Side-chain substitutions in a minibinder against deoxyuridine 5'-triphosphate nucleotidohydrolase

Target sequence: MFHVKYVSVHENAKAPHCASTGAAGHDLYSVEQVDILPGQRALISTGIKMQIPSGYFGNIRDRSGLAWKHGLHTLAGVIDSDYTGVVKVVLMNLSDTPYTVSVGERIAQIIFQQCEATTFVQVTDLDDTLRNAGGFGSTGST

Starting binder, 78 residues: MSVDEQIRAALRRMREIYLREGSSEIRLRINGREAILPFKDIPSEEALDARLDRLFEALRDWARRRPGEPLELEVSPA

Computed backbone of the complex, before any changes:
Amino acid sequence: MFHVKYVSVHENAKAPHCASTGAAGHDLYSVEQVDILPGQRALISTGIKMQIPSGYFGNIRDRSGLAWKHGLHTLAGVIDSDYTGVVKVVLMNLSDTPYTVSVGERIAQIIFQQCEATTFVQVTDLDDTLRNAGGFGSTGST
Amino acid sequence: MSVDEQIRAALRRMREIYLREGSSEIRLRINGREAILPFKDIPSEEALDARLDRLFEALRDWARRRPGEPLELEVSPA
Repeated sequence: MFHVKYVSVHENAKAPHCASTGAAGHDLYSVEQVDILPGQRALISTGIKMQIPSGYFGNIRDRSGLAWKHGLHTLAGVIDSDYTGVVKVVLMNLSDTPYTVSVGERIAQIIFQQCEATTFVQVTDLDDTLRNAGGFGSTGST
Repeated sequence: MSVDEQIRAALRRMREIYLREGSSEIRLRINGREAILPFKDIPSEEALDARLDRLFEALRDWARRRPGEPLELEVSPA
């Protein structure tokens, strides 16, 4: 069983919540009221700190209802396993209407994913591939 | 009237609606787009003024990103 320890550090904080056994993410809740005007972003506290197991990271993603109905989109969102500060969500308002985040509102979700310890090795050239430098659909479209 | 003066006038109207008229929702229209802002559960005048200060900065930043576009702000009880 994958366990993430958390602490509440704000009176309005709520524990991350998984709506169903099949859901990939756990809801994150706001502890503050924040007005987000069209084209602006806000940094919103969840009032919780997490201890994410080594070898994993937290991946903060949109709630589909907020994205579809109100044009709210998460920015950034990688929570490293060695980060023990308050988890905060960056929300961008892509709509043309102001949106107010309420205290206790579900503003995002967090998914926990495994990640590789990675080393970069500098080289002078790369091996050829079928794609080479032809990204963005180069193998199948105009 | 300057952009800052327009914003301050709108925020003074929001403050009046909340404090004097008792409305818990305020309608804000920005260049023809409108939203209903909840103004309930504000624990003090200090909290109200802090929220209005943040709205001032947000509205000023919004307007600064759109030079040459006139700012039209309307505030009313919802």

The site on this enzyme comprised a stretch from Glu32 to Ala42 and a neighbouring segment around Asp96 and Pro98. It mixed strands with loops, and acidic and amide side chains with nonpolar ones. All structures and binding outcomes here were computed predictions, and none was measured.

Each round altered the best design so far, called the parent, and substitutions always refer to the binder. The first parent was the starting binder, which could not be placed on the target with confidence.

The first round combined p.Gly32Glu in a loop with p.Ala35Gln and p.Pro38Asp in the second strand. None of the old residues had a known partner. The variant was predicted to be the weaker binder, and the parent was kept. With neither reliably positioned, no contact could explain the difference.

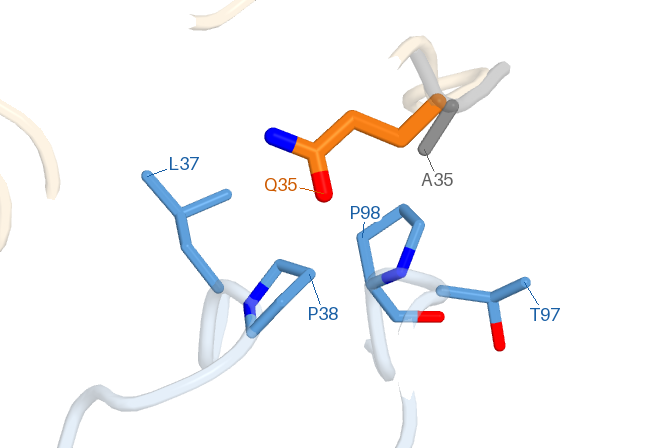
The p.Ala35Gln site near target Leu37, Pro38, Thr97 and Pro98, with the old binder overlaid on the new pose (old side chain gray, new orange, target blue). Dashes in these pictures mark polar contacts in a single prediction; the text goes by what most predictions agree on, which may be fewer bonds.

Round 2 tested p.Arg33Ile in the second strand, where the arginine had no established contact. Introducing it lowered predicted binding, and it was dropped. Losing a positive charge might have been unhelpful near an acidic site, but the placement remained too uncertain to say.

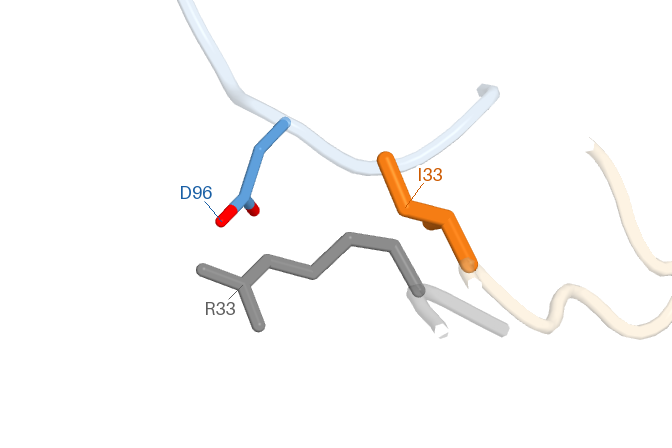
The p.Arg33Ile site with target Asp96.

Round 3 shortened the adjacent acid, also without a known partner, by p.Glu34Asp. The target was expected to be held about equally tightly, so the parent stayed. The charge was conserved, and no credible complex emerged.

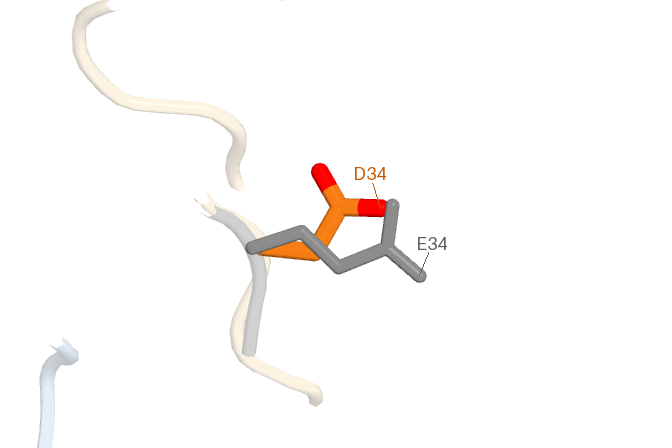
The p.Glu34Asp site, with no target residue close enough to be drawn.

Round 4 paired p.Ser24Ala in the first strand with p.Ala58Gln in the second helix, again at positions with no assigned contacts. The variant was by far the stronger predicted binder and became the parent. It had a confident placement, in which Ala24 made no consistent contact. Gln58, however, hydrogen-bonded to the backbone of target Leu37 and Arg41 and lay against target Leu37 and Gln40, while its own backbone bonded to Gln40. A glutamine amide can both donate and accept hydrogen bonds, which suits exposed backbone. Gln58 was thus the likelier contributor, although the substitutions were not tested separately.

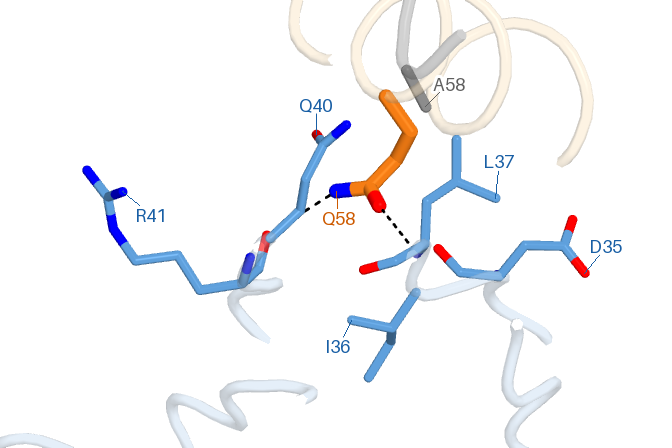
The p.Ala58Gln site with target Asp35, Ile36, Leu37, Gln40 and Arg41.

Round 5 combined p.Asn31Arg, p.Leu55Thr and p.Trp62Leu. Loop residue Asn31 had grazed target Pro38 and Asp96, while on the second helix Leu55 had rested on target Asp35 and Trp62 on target Leu37. Introducing the set sharply lowered predicted binding, and it was discarded. The complex was no longer well defined. Smaller side chains at 55 and 62 plausibly removed packing surface, but no single substitution could be blamed.

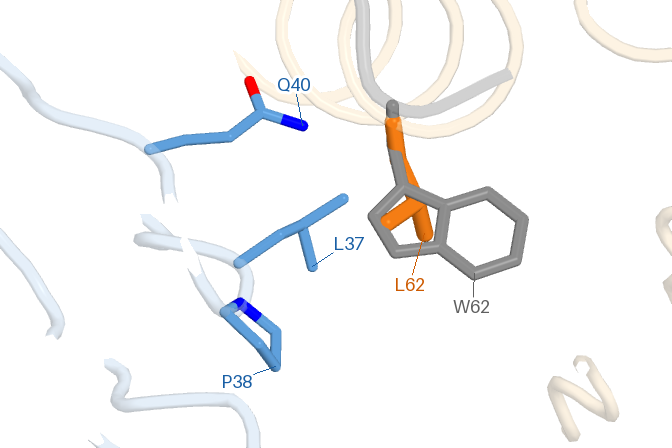
The p.Trp62Leu site, overlaid on the parent's pose, with target Leu37, Pro38 and Gln40.

Round 6 made p.Gln58Val, replacing the amide that bonded to the backbone of target Leu37 and Arg41. With valine, the target was expected to be held far more weakly, and Gln58 was retained. No dependable placement survived. Valine is short and has no side-chain hydrogen-bonding groups, so this isolated substitution supported the proposed role of glutamine.

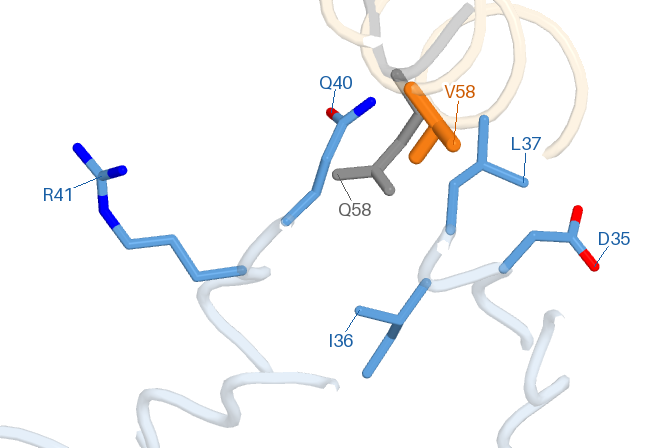
The p.Gln58Val site, overlaid on the parent's pose, with target Asp35, Ile36, Leu37, Gln40 and Arg41.

Round 7 revisited p.Arg33Ile, now in a parent whose Arg33 formed a salt bridge with target Asp96. The variant was a much weaker binder in the model and was set aside. Its position on the target became uncertain, probably because isoleucine could not pair with the carboxylate.

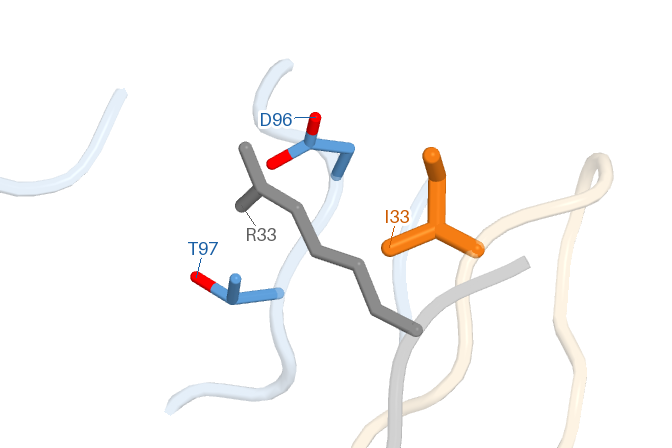
The p.Arg33Ile site with target Asp96 and Thr97.

Round 8 tested p.Arg51Val in the second helix. The arginine had lain against target Gln33, hydrogen-bonded to it and formed a salt bridge with target Asp35. Introducing valine greatly lowered predicted binding, so the parent stood. No reliable complex remained. The lost polar contacts might have mattered, but so might the shape of valine, which branches close to the backbone and is poorly suited to helices.

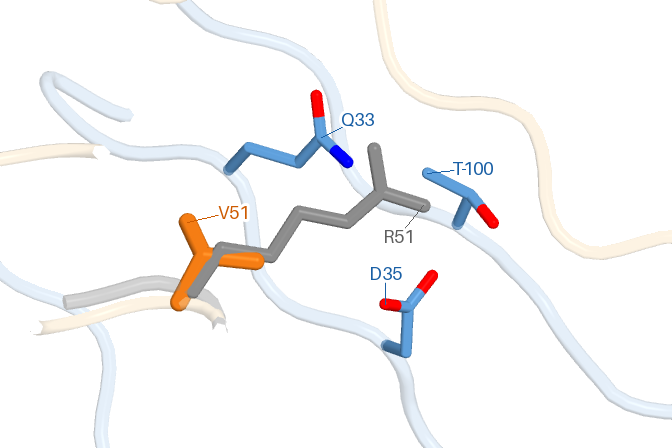
The p.Arg51Val site with target Gln33, Asp35 and Thr100.

Round 9 joined p.Arg33Tyr with p.Gln58Lys, altering both the partner of target Asp96 and the amide facing the target backbone. The target was expected to be held much more weakly, and the pair was rejected. The binder could no longer be confidently docked. Tyrosine lacks the positive charge, and lysine can donate hydrogen bonds but not accept them, so either could have been responsible.

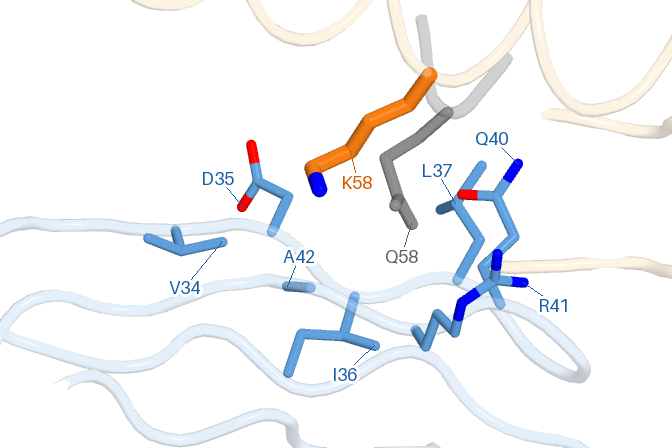
The p.Gln58Lys site with target residues Val34 to Leu37 and Gln40 to Ala42.

Round 10 made p.Arg65Asn in the second helix, where arginine had hydrogen-bonded to the backbone of target Gly39. The variant was the stronger predicted binder and became the parent. Asn65 bonded to target Gln40, and new packing joined binder Leu37 to target Asp35, Gln58 to target Ile36, and Trp62 to target Gln40. Meanwhile Arg51 lost its hydrogen bond to target Gln33, and Gln58 lost its packing and backbone bond with Gln40. The shorter amide seemed to suit Gln40, although the gain could also have reflected this wider resettling.

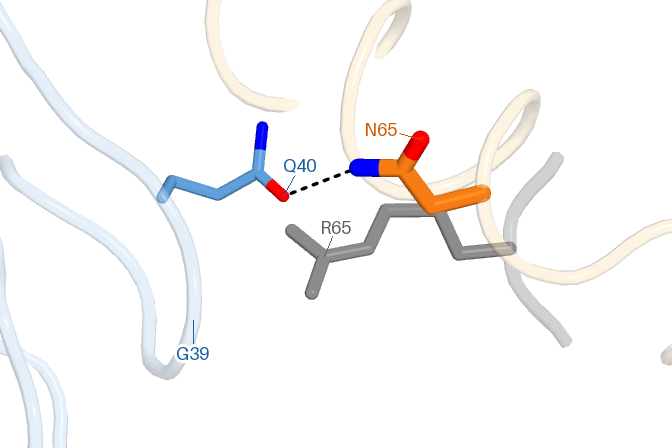
The p.Arg65Asn site with target Gly39 and Gln40.

Round 11 tested p.Asp61Ser, one helical turn away, where aspartate had only brushed target Gln40. Introducing it left predicted binding essentially intact, and the parent was kept. Ser61 gained a hydrogen bond to Gln40 while Asn65 lost its own, so one bond apparently just replaced another.

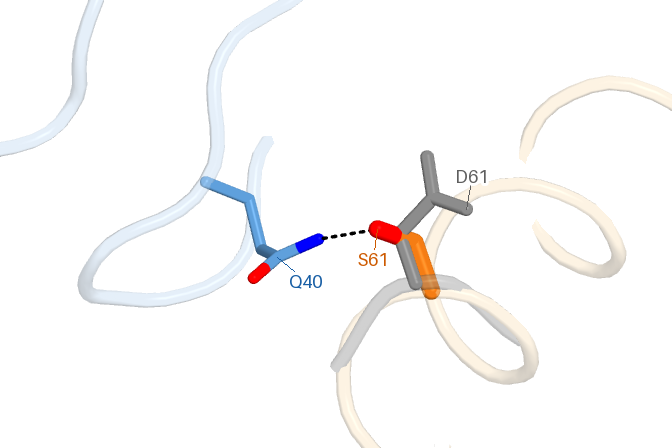
The p.Asp61Ser site with target Gln40.

Round 12 combined p.Arg33Trp with p.Arg54Glu. Arg33 had paired with target Asp96. Arg54, on the second helix, had formed a salt bridge with target Glu32, rested on target Val34 and bonded to the backbone of target Leu43. The target was expected to be held far more weakly, and neither substitution was kept. No trustworthy placement was found. Both salt bridges were ruled out, and Glu54 would probably have repelled Glu32.

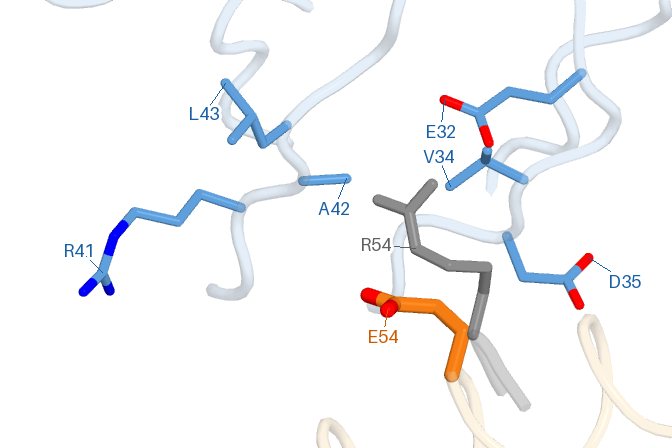
The p.Arg54Glu site with target Glu32, Val34, Asp35 and Arg41 to Leu43.

Round 13 brought together p.Ala35Asn, p.Arg54Met and p.Leu55Arg. Ala35 had sat against target Pro98, Arg54 had engaged target Glu32, Val34 and Leu43, and Leu55 had lightly touched target Asp35. The variant was a far weaker predicted binder and was dropped. It had no well-defined complex. Moving the positive charge along the helix evidently did not suffice, though a polar asparagine beside the proline ring was another possible cause.

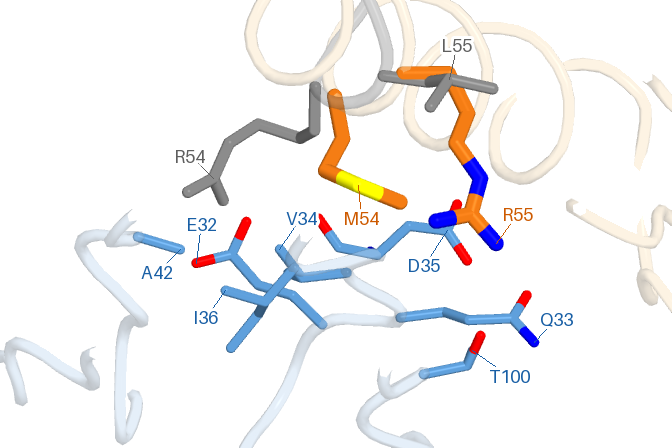
The p.Arg54Met and p.Leu55Arg sites, overlaid on the parent's pose, with target Glu32 to Ile36, Ala42 and Thr100.

Round 14 combined p.Ile42Val, p.Arg54Asn and p.Leu59Met. Loop residue Ile42 had skimmed target Gln33, Arg54 had the same partners as before, and helical Leu59 had packed against target Leu37. Introducing them lowered predicted binding, and the parent stayed. Val42 still skimmed Gln33, and Met59 only just reached Leu37. Asn54 kept the Val34 contact and bonded to the backbone of target Asp35, but the salt bridge was gone. Binder Arg51 and Leu55 gained contacts, whereas Gln58 lost its bond to target Arg41 and Trp62 its packing on target Leu37. These losses presumably outweighed the gains.

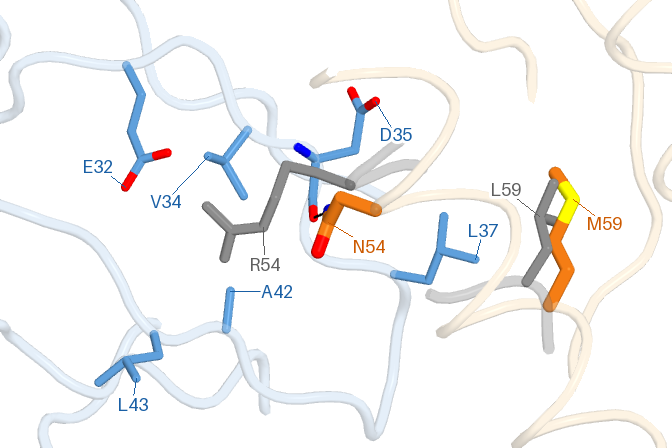
The p.Arg54Asn and p.Leu59Met sites with target Glu32, Val34, Asp35, Leu37, Ala42 and Leu43.

Round 15 made p.Arg51Ala, p.Asp61Ser and p.Asn65Arg. Arg51 had lain against target Gln33 and paired with target Asp35, while Asp61 had brushed target Gln40 and Asn65 had bonded to it. With this set the target was expected to be held more tightly, and the variant became the parent. Ala51 still touched Gln33, Ser61 bonded to Gln40, and Arg65 packed against Gln40. Binder Asn31 gained a bond to the backbone of target Asp96, and Gln33 gained a bond from the backbone of binder Pro38 and packing from Ile42. Some contacts of binder Leu37, Arg54 and Leu59 were lost.

Ser61 and Arg65 may have served Gln40 in complementary ways, but no substitution could be credited alone. The salt bridge at 51 was dispensable in this setting, which suggested that valine's shape had contributed to the result of round 8, since alanine favours helices.

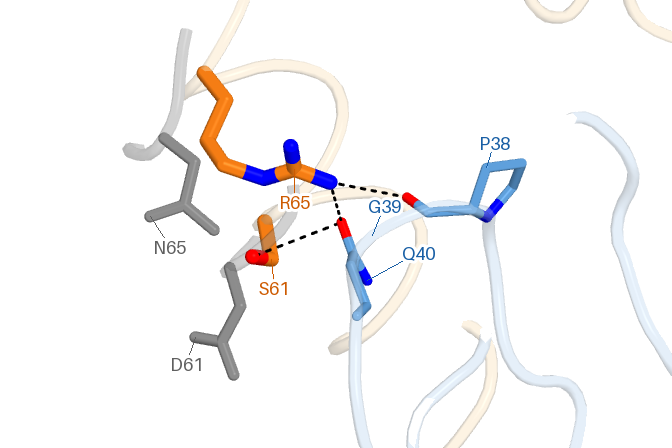
The p.Asn65Arg and p.Asp61Ser sites with target Pro38, Gly39 and Gln40.

Round 16 paired p.Trp62Tyr with p.Arg65Pro. Trp62 had covered target Leu37 and Pro38 and bonded through its backbone to target Gln40, against which Arg65 had rested. The variant was a much weaker predicted binder and was rejected. Its placement was unreliable. Tyrosine offers a smaller ring and proline tends to break helices, and either could have disturbed this end of the interface.

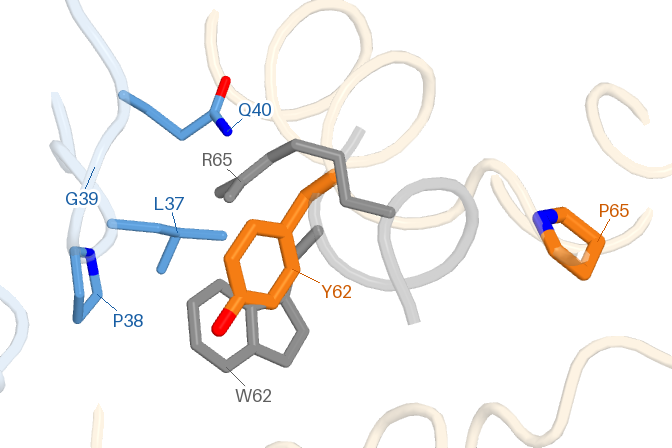
The p.Trp62Tyr and p.Arg65Pro sites with target Leu37 to Gln40.

Round 17 tested p.Leu59Met alone, in a parent where leucine made only glancing contact with target Leu37. Introducing it steeply lowered predicted binding, so Leu59 stayed. The confident placement disappeared, although it had persisted with Met59 in round 14. So light a contact did not explain the size of the effect.

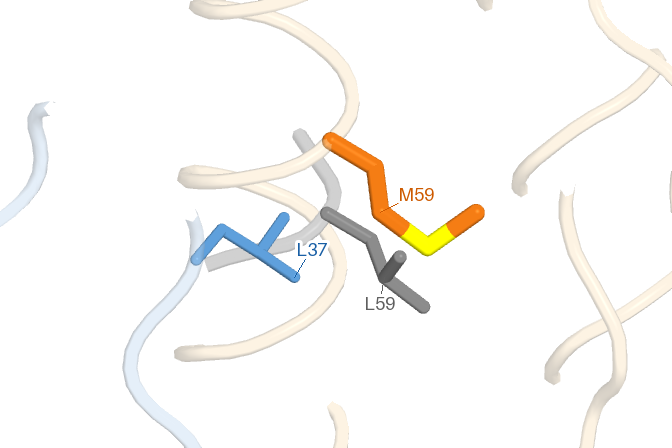
The p.Leu59Met site with target Leu37.

Round 18 replaced the same lightly touching leucine by p.Leu59Val. The target was expected to be held far more weakly, and the parent was retained. Again no credible complex formed in the model. Since both a flexible and a shorter nonpolar side chain fared poorly, leucine's shape may have helped to support the helix itself.

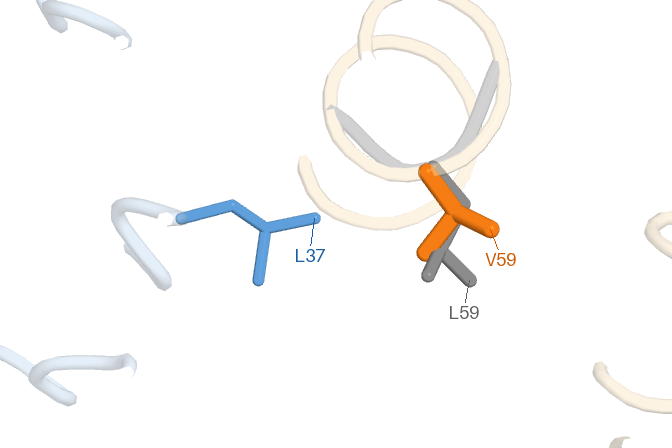
The p.Leu59Val site, overlaid on the parent's pose, with target Leu37.

Round 19 combined p.Leu37Ala, p.Ile42Asn and p.Arg65Gln. Binder Leu37, on the second strand, had packed against target Pro98, Ile42 against target Gln33, and Arg65 against target Gln40. The variant was a far weaker predicted binder and was not kept. It could not be placed with confidence. Reduced nonpolar packing at 37 and 42 was a plausible cause, particularly as an amide at 65 had been acceptable earlier.

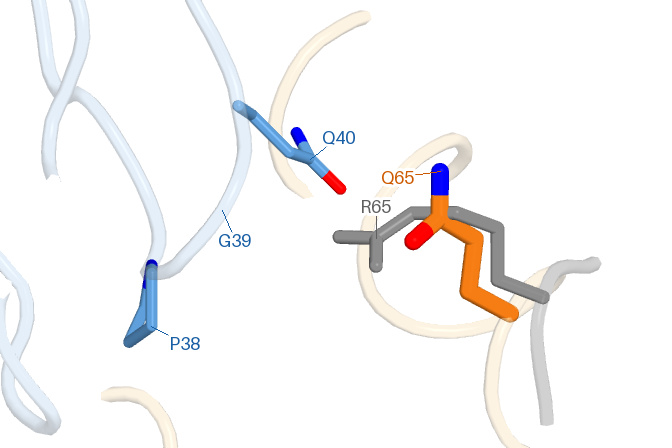
The p.Arg65Gln site, overlaid on the parent's pose, with target Pro38, Gly39 and Gln40.

The best design was therefore that of round 15: MSVDEQIRAALRRMREIYLREGSAEIRLRINGREAILPFKDIPSEEALDAALDRLFEQLRSWARRRPGEPLELEVSPA

It differed from the start by p.Ser24Ala, p.Arg51Ala, p.Ala58Gln and p.Asp61Ser, position 65 having returned to arginine. Its modelled interface was confident and its predicted binding far stronger.

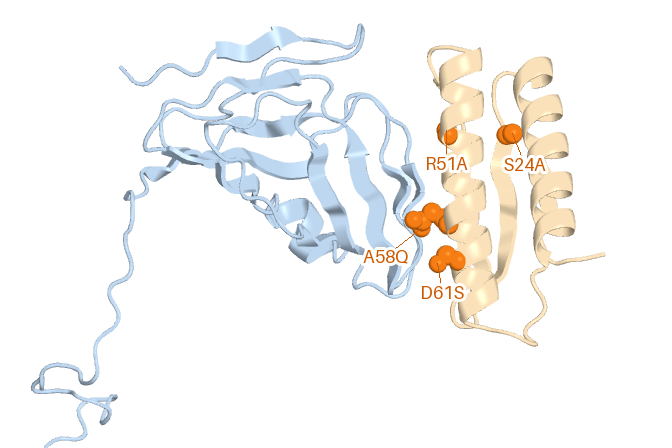
The final complex, with the target pale blue, the binder pale orange and side chains that differ from the start as orange spheres.

For this target, the predictions favoured a helix with glutamine at 58, bonding to the backbone of target Leu37 and Arg41, and arginine at 54, pairing with target Glu32. They favoured tryptophan at 62 over target Leu37 and Pro38, leucine at 55 and 59, alanine at 51, and serine at 61 with arginine at 65 around target Gln40. Outside the helix, the preferred design placed nonpolar Ile30, Ala35 and Leu37 against target Pro98, Phe39 and Ile42 against target Gln33, and Asn31 at the backbone of target Asp96. Arginine was also preferred at 33, although its salt bridge was not among the final contacts.

The clearest substitutions to avoid, each tested alone, were valine at 51, 58 or 59, methionine at 59 and isoleucine at 33. The predictions also disfavoured removing the positive charge at 54, shrinking the nonpolar contacts and putting proline in the helix, though that evidence came from combined substitutions.